# Fitting a minibinder to a lytic murein transglycosylase

The surface this binder covers is mostly helical and largely nonpolar, with small alanines lying beside a prominent tryptophan and a lysine nearby. It belongs to a lytic murein transglycosylase from unclassified Synergistota, and the sequence shown may be one domain of that protein.

Target sequence: METALVQAAAFWKYSIKYSAPIDLVIAVAQTESRFDPGARSPAGAAGVMQVMWRVHSGLLLANGIMDEAQLHDPELGIAAGSLLLSRYLRAEGDVKTALGRYFGGSPTVYWKRVSRNLEWLHRADIVPRLAP

The binder has 66 residues and lays two helices against this surface.

Starting design: SRRRRDDDDDDDDEIERLLEEGAGALDVLLREFRRYAEANGGSISDEELERKKAALRREIRRDLAA

Backbone model:
Amino acid sequence: METALVQAAAFWKYSIKYSAPIDLVIAVAQTESRFDPGARSPAGAAGVMQVMWRVHSGLLLANGIMDEAQLHDPELGIAAGSLLLSRYLRAEGDVKTALGRYFGGSPTVYWKRVSRNLEWLHRADIVPRLAP
Amino acid sequence: SRRRRDDDDDDDDEIERLLEEGAGALDVLLREFRRYAEANGGSISDEELERKKAALRREIRRDLAA
């Protein structure tokens, strides 16, 4: 489907643009929405990356994301999430703590969720190389 | 000329390195998305998927070089 290709391109482009690890961005998206651009939480987290417009609107406006509905666009939603994750990684210097800030709650609980998906992604990529 | 230049080679190498670093994760993601599409009655031929992957790589390379 065209949405899948749009998301793949966005993950690749914006992980590089914002200097965020692509595998981490993908794992967060899987954890947050399972890649559903229509996802919305009761608290107002929107899109593939579950970004909160109400919390981040100033930063998003400054970076060309002009309203909450655009967080449901697969490309712009992934751009927003990649930007936020990059900023938290730079601010914290530690992935677990940065993810806690992204989530807005317990870094230990969120890290467990994201790292499980990160492990799946890495295992799928390198499985043939485990045995001597 | 000698002054010519390791910097240009380094930029091309860095872009290709970044693209290659992301390629494995992208392949896993596209494989997962293809499975979702097939489960919902859609499909993408192998030829079309490879064509679209190549186009994405070229587009991103262009954007990074600009």

Target W12 sits in the middle of the site, touched by L19 and L26 from the binder's first helix and by L56, R57 and I60 from its second. On one side, binder V28, L29, E32 and F33 cover a patch that includes target F35 and W120. On the other, binder D63 pairs with target K13. Below, residues belong to the binder unless marked as the target's.

All structures and binding effects here are a prediction model's estimates, not measurements. Each mutant is made from the best design so far and compared with it.

## The nonpolar core and its flanks

In G22I/A25W/L29V/L56I, the original G22 and A25 only graze the target. L29 rests against target A8, F11, I26 and F35, and L56 against target A9 and W12. What consequence would you predict for target engagement?

Result: Engagement is predicted to weaken, and the starting design stays. The mutant has no reliable modelled placement. Enlarging two small residues near the target may crowd the interface, but the four changes cannot be separated here.

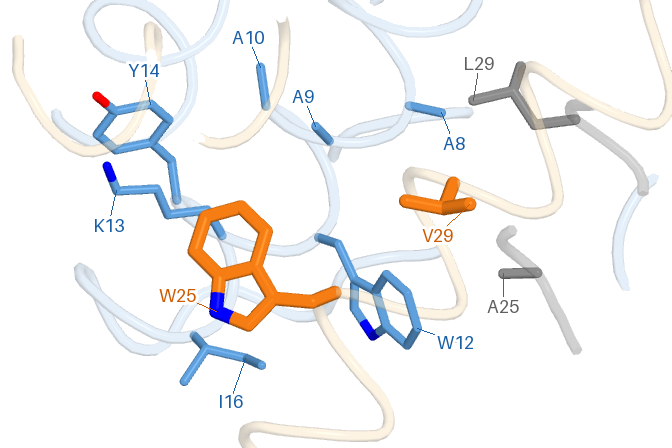
A25W and L29V laid onto the earlier design's pose near target A8, W12 and I16, with old side chains gray, new ones orange and target residues blue. Dashes in these pictures mark polar contacts in a single prediction; the text goes by what most predictions agree on, which may be fewer bonds.

L56I alone changes the second-helix leucine that lies on target A9 and W12. Is it a help, a hindrance, or neither for binding?

Result: A large predicted help, and L56I is carried forward. I56 touches the same target residues, while K53 now reaches target W12. Isoleucine is the same size as leucine but branches nearer the backbone, which may seat this helix more snugly beside the tryptophan.

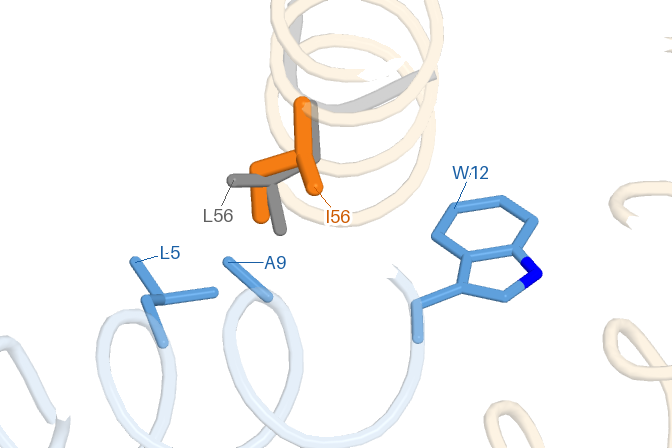
L56I beside target L5, A9 and W12.

L26N/I56W alters both helices, where L26 contacts target A8 and W12, and I56 contacts target A9 and W12. Would you classify binding as increased, decreased, or unchanged?

Result: Greatly decreased, by prediction, so neither change is kept. N26 hydrogen-bonds to the backbone of target A8 and still touches target W12. W56 spreads across target L5, A8, A9 and W12, and other contacts appear, although K53 loses target W12. A broader footprint need not be a better fit: burying a polar amide or accommodating a bulky ring may cost more than it returns.

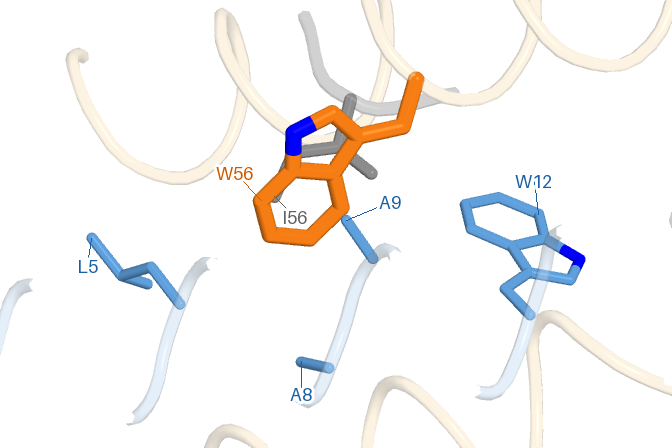
I56W with target L5, A8, A9 and W12.

In F33V/E50R/K53M/R57A, the original F33 covers target A4, Q7 and F35, while K53 and R57 lean on target W12. E50 has no lasting contact. Is this mutant predicted to bind more strongly?

Result: No, it is predicted to bind far more weakly and is set aside. No dependable bound arrangement emerges. Losing the ring at position 33 or the long side chain at 57 could leave nonpolar target surface uncovered, though neither change is tested alone.

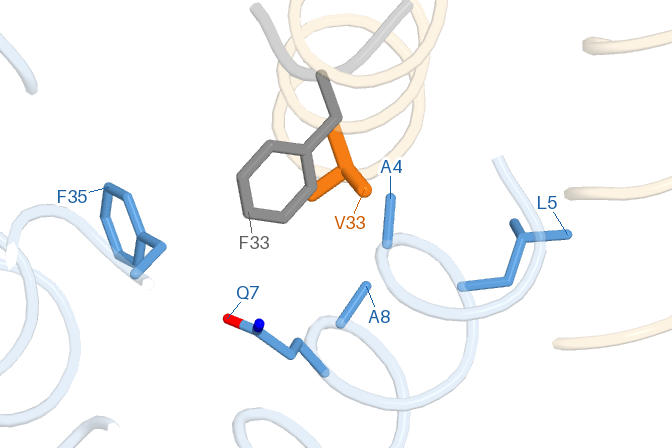
F33V laid onto the earlier design's pose near target A4, Q7 and F35.

## Around target W12, K13 and I16

D63G replaces the aspartate near the end of the second helix that forms a salt bridge with target K13. What do you expect to happen to engagement?

Result: Much weaker engagement is expected, so D63 stays. The mutant cannot be placed with confidence. Glycine offers no charge to the lysine and tends to loosen helices, and either effect could explain the loss.

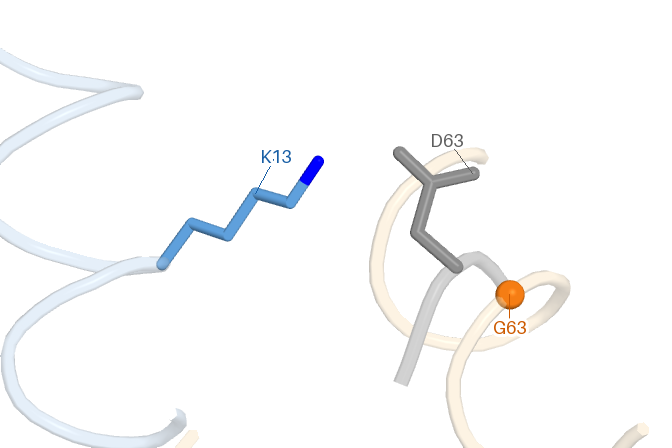
D63G laid onto the earlier design's pose beside target K13.

L19F changes a first-helix leucine that touches target W12 and I16 and makes a backbone hydrogen bond to that tryptophan. What is your verdict: help, hindrance, or neither?

Result: A large hindrance to predicted binding, and L19 remains. F19 touches both target residues, but the hydrogen bond disappears, as does the contact between K53 and target W12. The rigid ring may shift how the binder sits around the tryptophan.

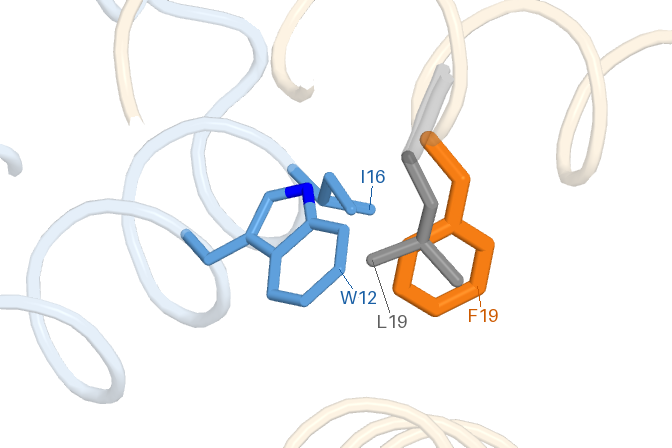
L19F next to target W12 and I16.

G22I puts a branched side chain on the first helix, where glycine only brushes target W12 and I22. Does binding increase, decrease, or stay unchanged?

Result: Computed binding decreases sharply, and G22 is retained. No convincing placement is found. The helix probably passes so close to the target here that a large side chain disturbs the fit.

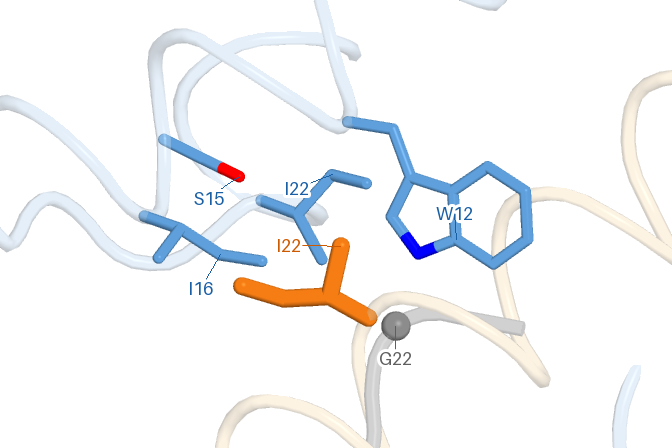
G22I laid onto the earlier design's pose among target W12, S15, I16 and I22.

## The edges of the site

In V28M/R34L, the original V28 nestles against target W120, L121, A124 and D125, while R34 scarcely reaches target M1. Should this mutant bind more strongly?

Result: No, its modelled binding is weaker, and both changes are dropped. L34 settles on target M1, but M28 only skims target W120 and L121. Elsewhere, I44 loses target M1 and K53 loses target W12. Compact valine may suit this patch better than long, flexible methionine, although R34L could also contribute.

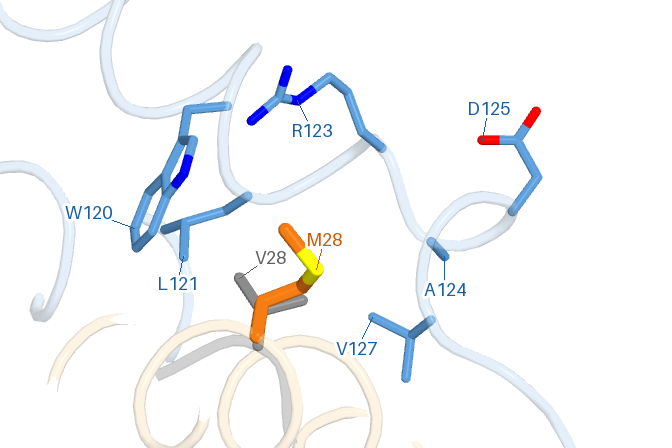
V28M facing target W120, L121, A124 and D125.

G24K/K52M/R57W/L64Q spans both helices. G24 lightly touches target D125, K52 lies on target L5, R57 on target W12, and L64 on target I16 and K17. What follows for engagement?

Result: The prediction is far weaker engagement, so nothing is carried forward. Without a trustworthy placement, contacts cannot explain why. Crowding at position 24 or 57 and loss of nonpolar packing at 64 are all possible.

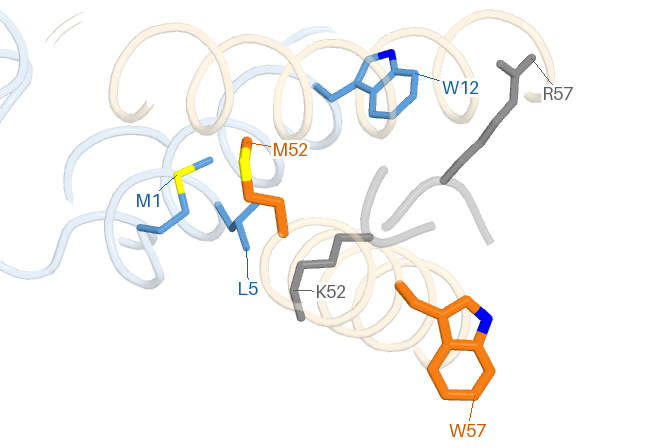
R57W and K52M laid onto the earlier design's pose near target M1, L5 and W12.

## Along the target helix from A9 to I16

In L18I/L19R/A37L/I60S, the original L18 touches target I16, L19 meets target W12 and I16, and A37 meets target M1. I60 sits against target A9, W12 and K13. Do these changes help, hinder, or do neither?

Result: They greatly hinder predicted binding and are discarded. The binder's position becomes uncertain. Charged arginine at 19 and small, polar serine at 60 plausibly strip nonpolar cover from target W12, though no single change can be blamed.

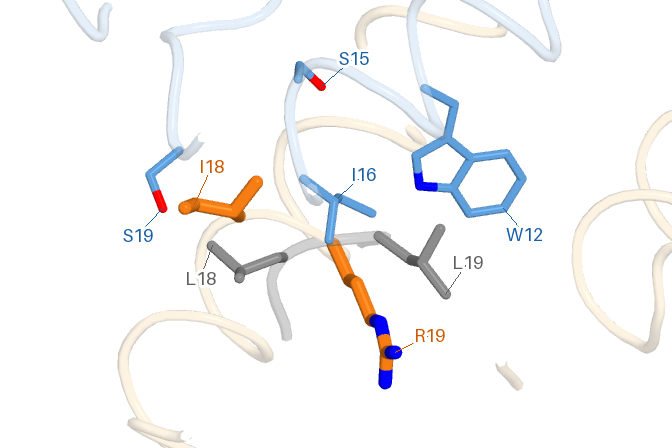
L19R and L18I with target W12, S15, I16 and S19.

L18K/I60V changes the leucine on target I16 and the isoleucine on target A9, W12 and K13. Would you call binding increased, decreased, or unchanged?

Result: Greatly increased in the prediction, and both changes join L56I in the best design so far. K18 and V60 keep their predecessors' partners, while F33 gains target M1 and D63 adds packing against target K13. Lysine's carbon chain can cover a nonpolar residue while its charge stays in water, and the smaller valine may let the second helix settle closer. Either change, or both, could be responsible.

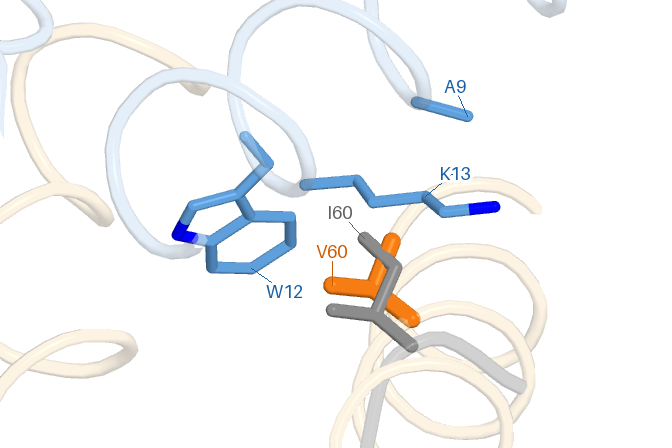
I60V against target A9, W12 and K13.

## The first helix and the target's aromatic residues

E32H replaces a glutamate that lies against target W120. Is the histidine mutant predicted to bind more strongly?

Result: No, predicted binding is comparable, and the change is not adopted here. H32 touches target F35 as well as target W120, but V28 loses target A124. The gain and the loss may cancel.

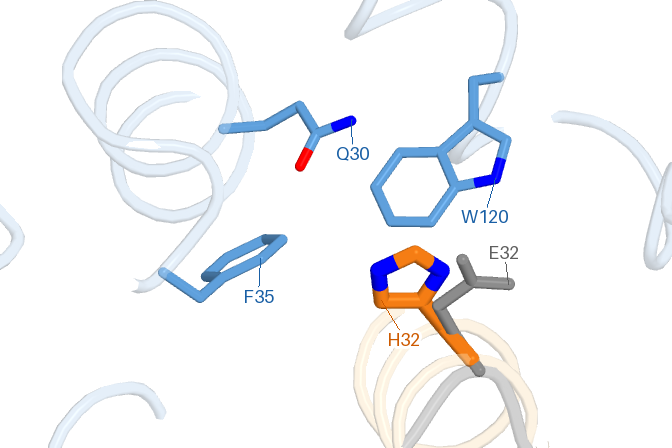
E32H near target Q30, F35 and W120.

In D9A/E16D/L26I/E32H, the original D9 and E16 have no persistent target contact. L26 rests on target A8 and W12, and E32 on target W120. How do you predict engagement responds?

Result: Stronger engagement is predicted, and all four changes are carried forward. Binder I26 keeps the leucine's partners and adds target I22, while H32 again spans target F35 and W120. Since E32H alone makes little difference, the packing of L26I is a plausible source of the gain. Indirect effects of D9A and E16D, or of the combination, remain possible.

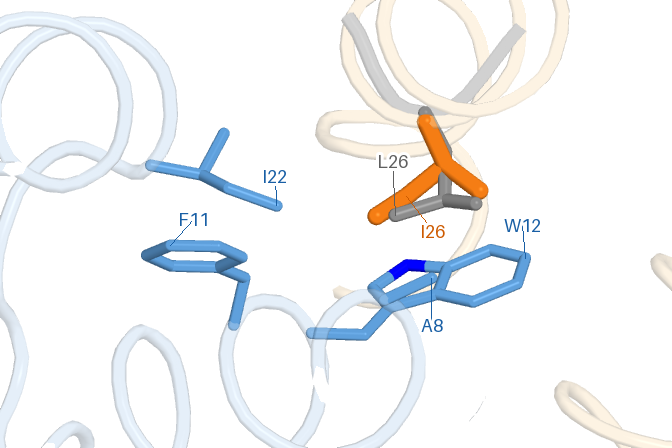
L26I among target A8, F11, W12 and I22.

## Either side of target W12

K53H/R58A changes two second-helix residues: K53, which leans on target W12, and R58, which has no regular partner on the target. Is this a help, a hindrance, or neither?

Result: Neither, really, as modelled, so the best design so far stands. H53 maintains the contact with target W12 and A23 gains one, while L30 loses target A8. A histidine ring may cover the tryptophan about as well as lysine's chain does.

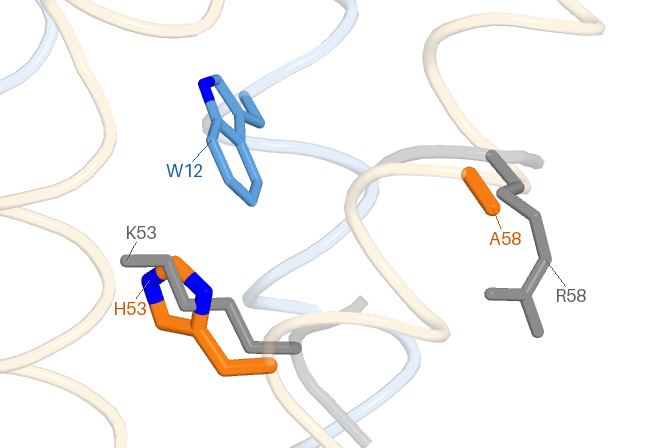
K53H and R58A shown with target W12.

K53H alone replaces that same lysine on target W12 and leaves R58 in place. Is binding increased, decreased, or unchanged?

Result: Essentially unchanged in the prediction, and K53 stays. H53 and A23 again touch target W12. Taken together, the two mutants suggest that position 53 tolerates histidine and that R58 contributes little.

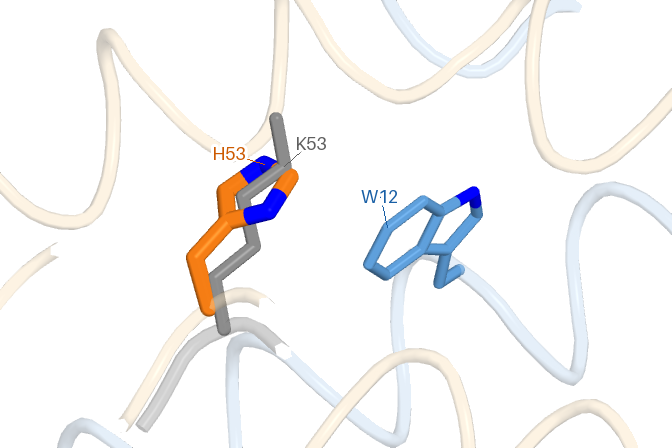
K53H beside target W12.

G22L/L30F enlarges two first-helix residues. G22 makes only glancing contact with target W12 and I22, and L30 rests on target A8. Would you expect stronger binding?

Result: No, far weaker binding is predicted, and neither change is kept. L22 presses against target W12, I16 and I22, and F30 against target L5 and A8, so lost contacts do not explain the outcome. Together with G22I, this suggests that bulk at position 22 strains the fit, although L30F may share the blame.

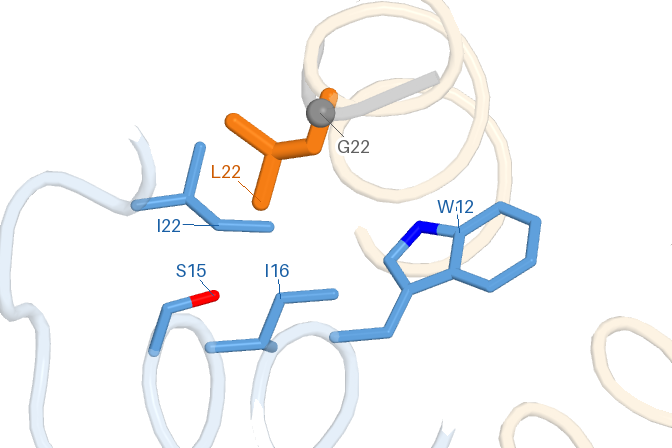
G22L with target W12, S15, I16 and I22.

## The interface as a whole

The best design overall carries D9A/E16D/L18K/L26I/E32H/L56I/I60V. Its interface is confidently modelled, and it is predicted to bind far better than the starting design.

Final design: SRRRRDDDADDDDEIDRKLEEGAGAIDVLLRHFRRYAEANGGSISDEELERKKAAIRREVRRDLAA

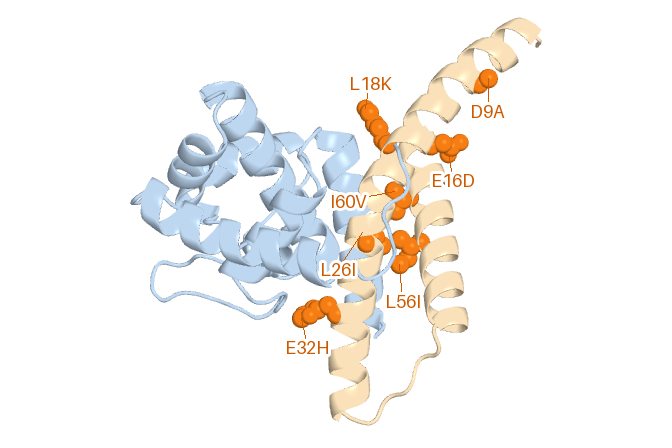
The whole final complex, with the target pale blue, the binder pale orange and side chains that differ from the start as orange spheres.

The predictions favor closely fitted aliphatic side chains around target W12: leucine at binder position 19, isoleucine at 26 and 56, and valine at 60. The evidence is clearest at 19 and 56, where single changes isolate the effect. They also favor glycine at 22 and an aspartate at 63 to pair with target K13.

Around this core, the favored design uses nonpolar V28, L29 and F33 to cover the region of target L121, F11 and F35. K53 and R57 flank target W12, while K18 and L64 cover target I16. Histidine is tolerated at 32 and 53, with no clear predicted benefit by itself.

The changes to avoid, on these predictions, are bulk at 22, phenylalanine at 19 and glycine at 63. Combined mutants also warn, less directly, against tryptophan at 56, methionine at 28, and polar residues at 19, 26 or 60. On this surface, the predictions favor small adjustments of shape over larger side chains that simply touch more of the target.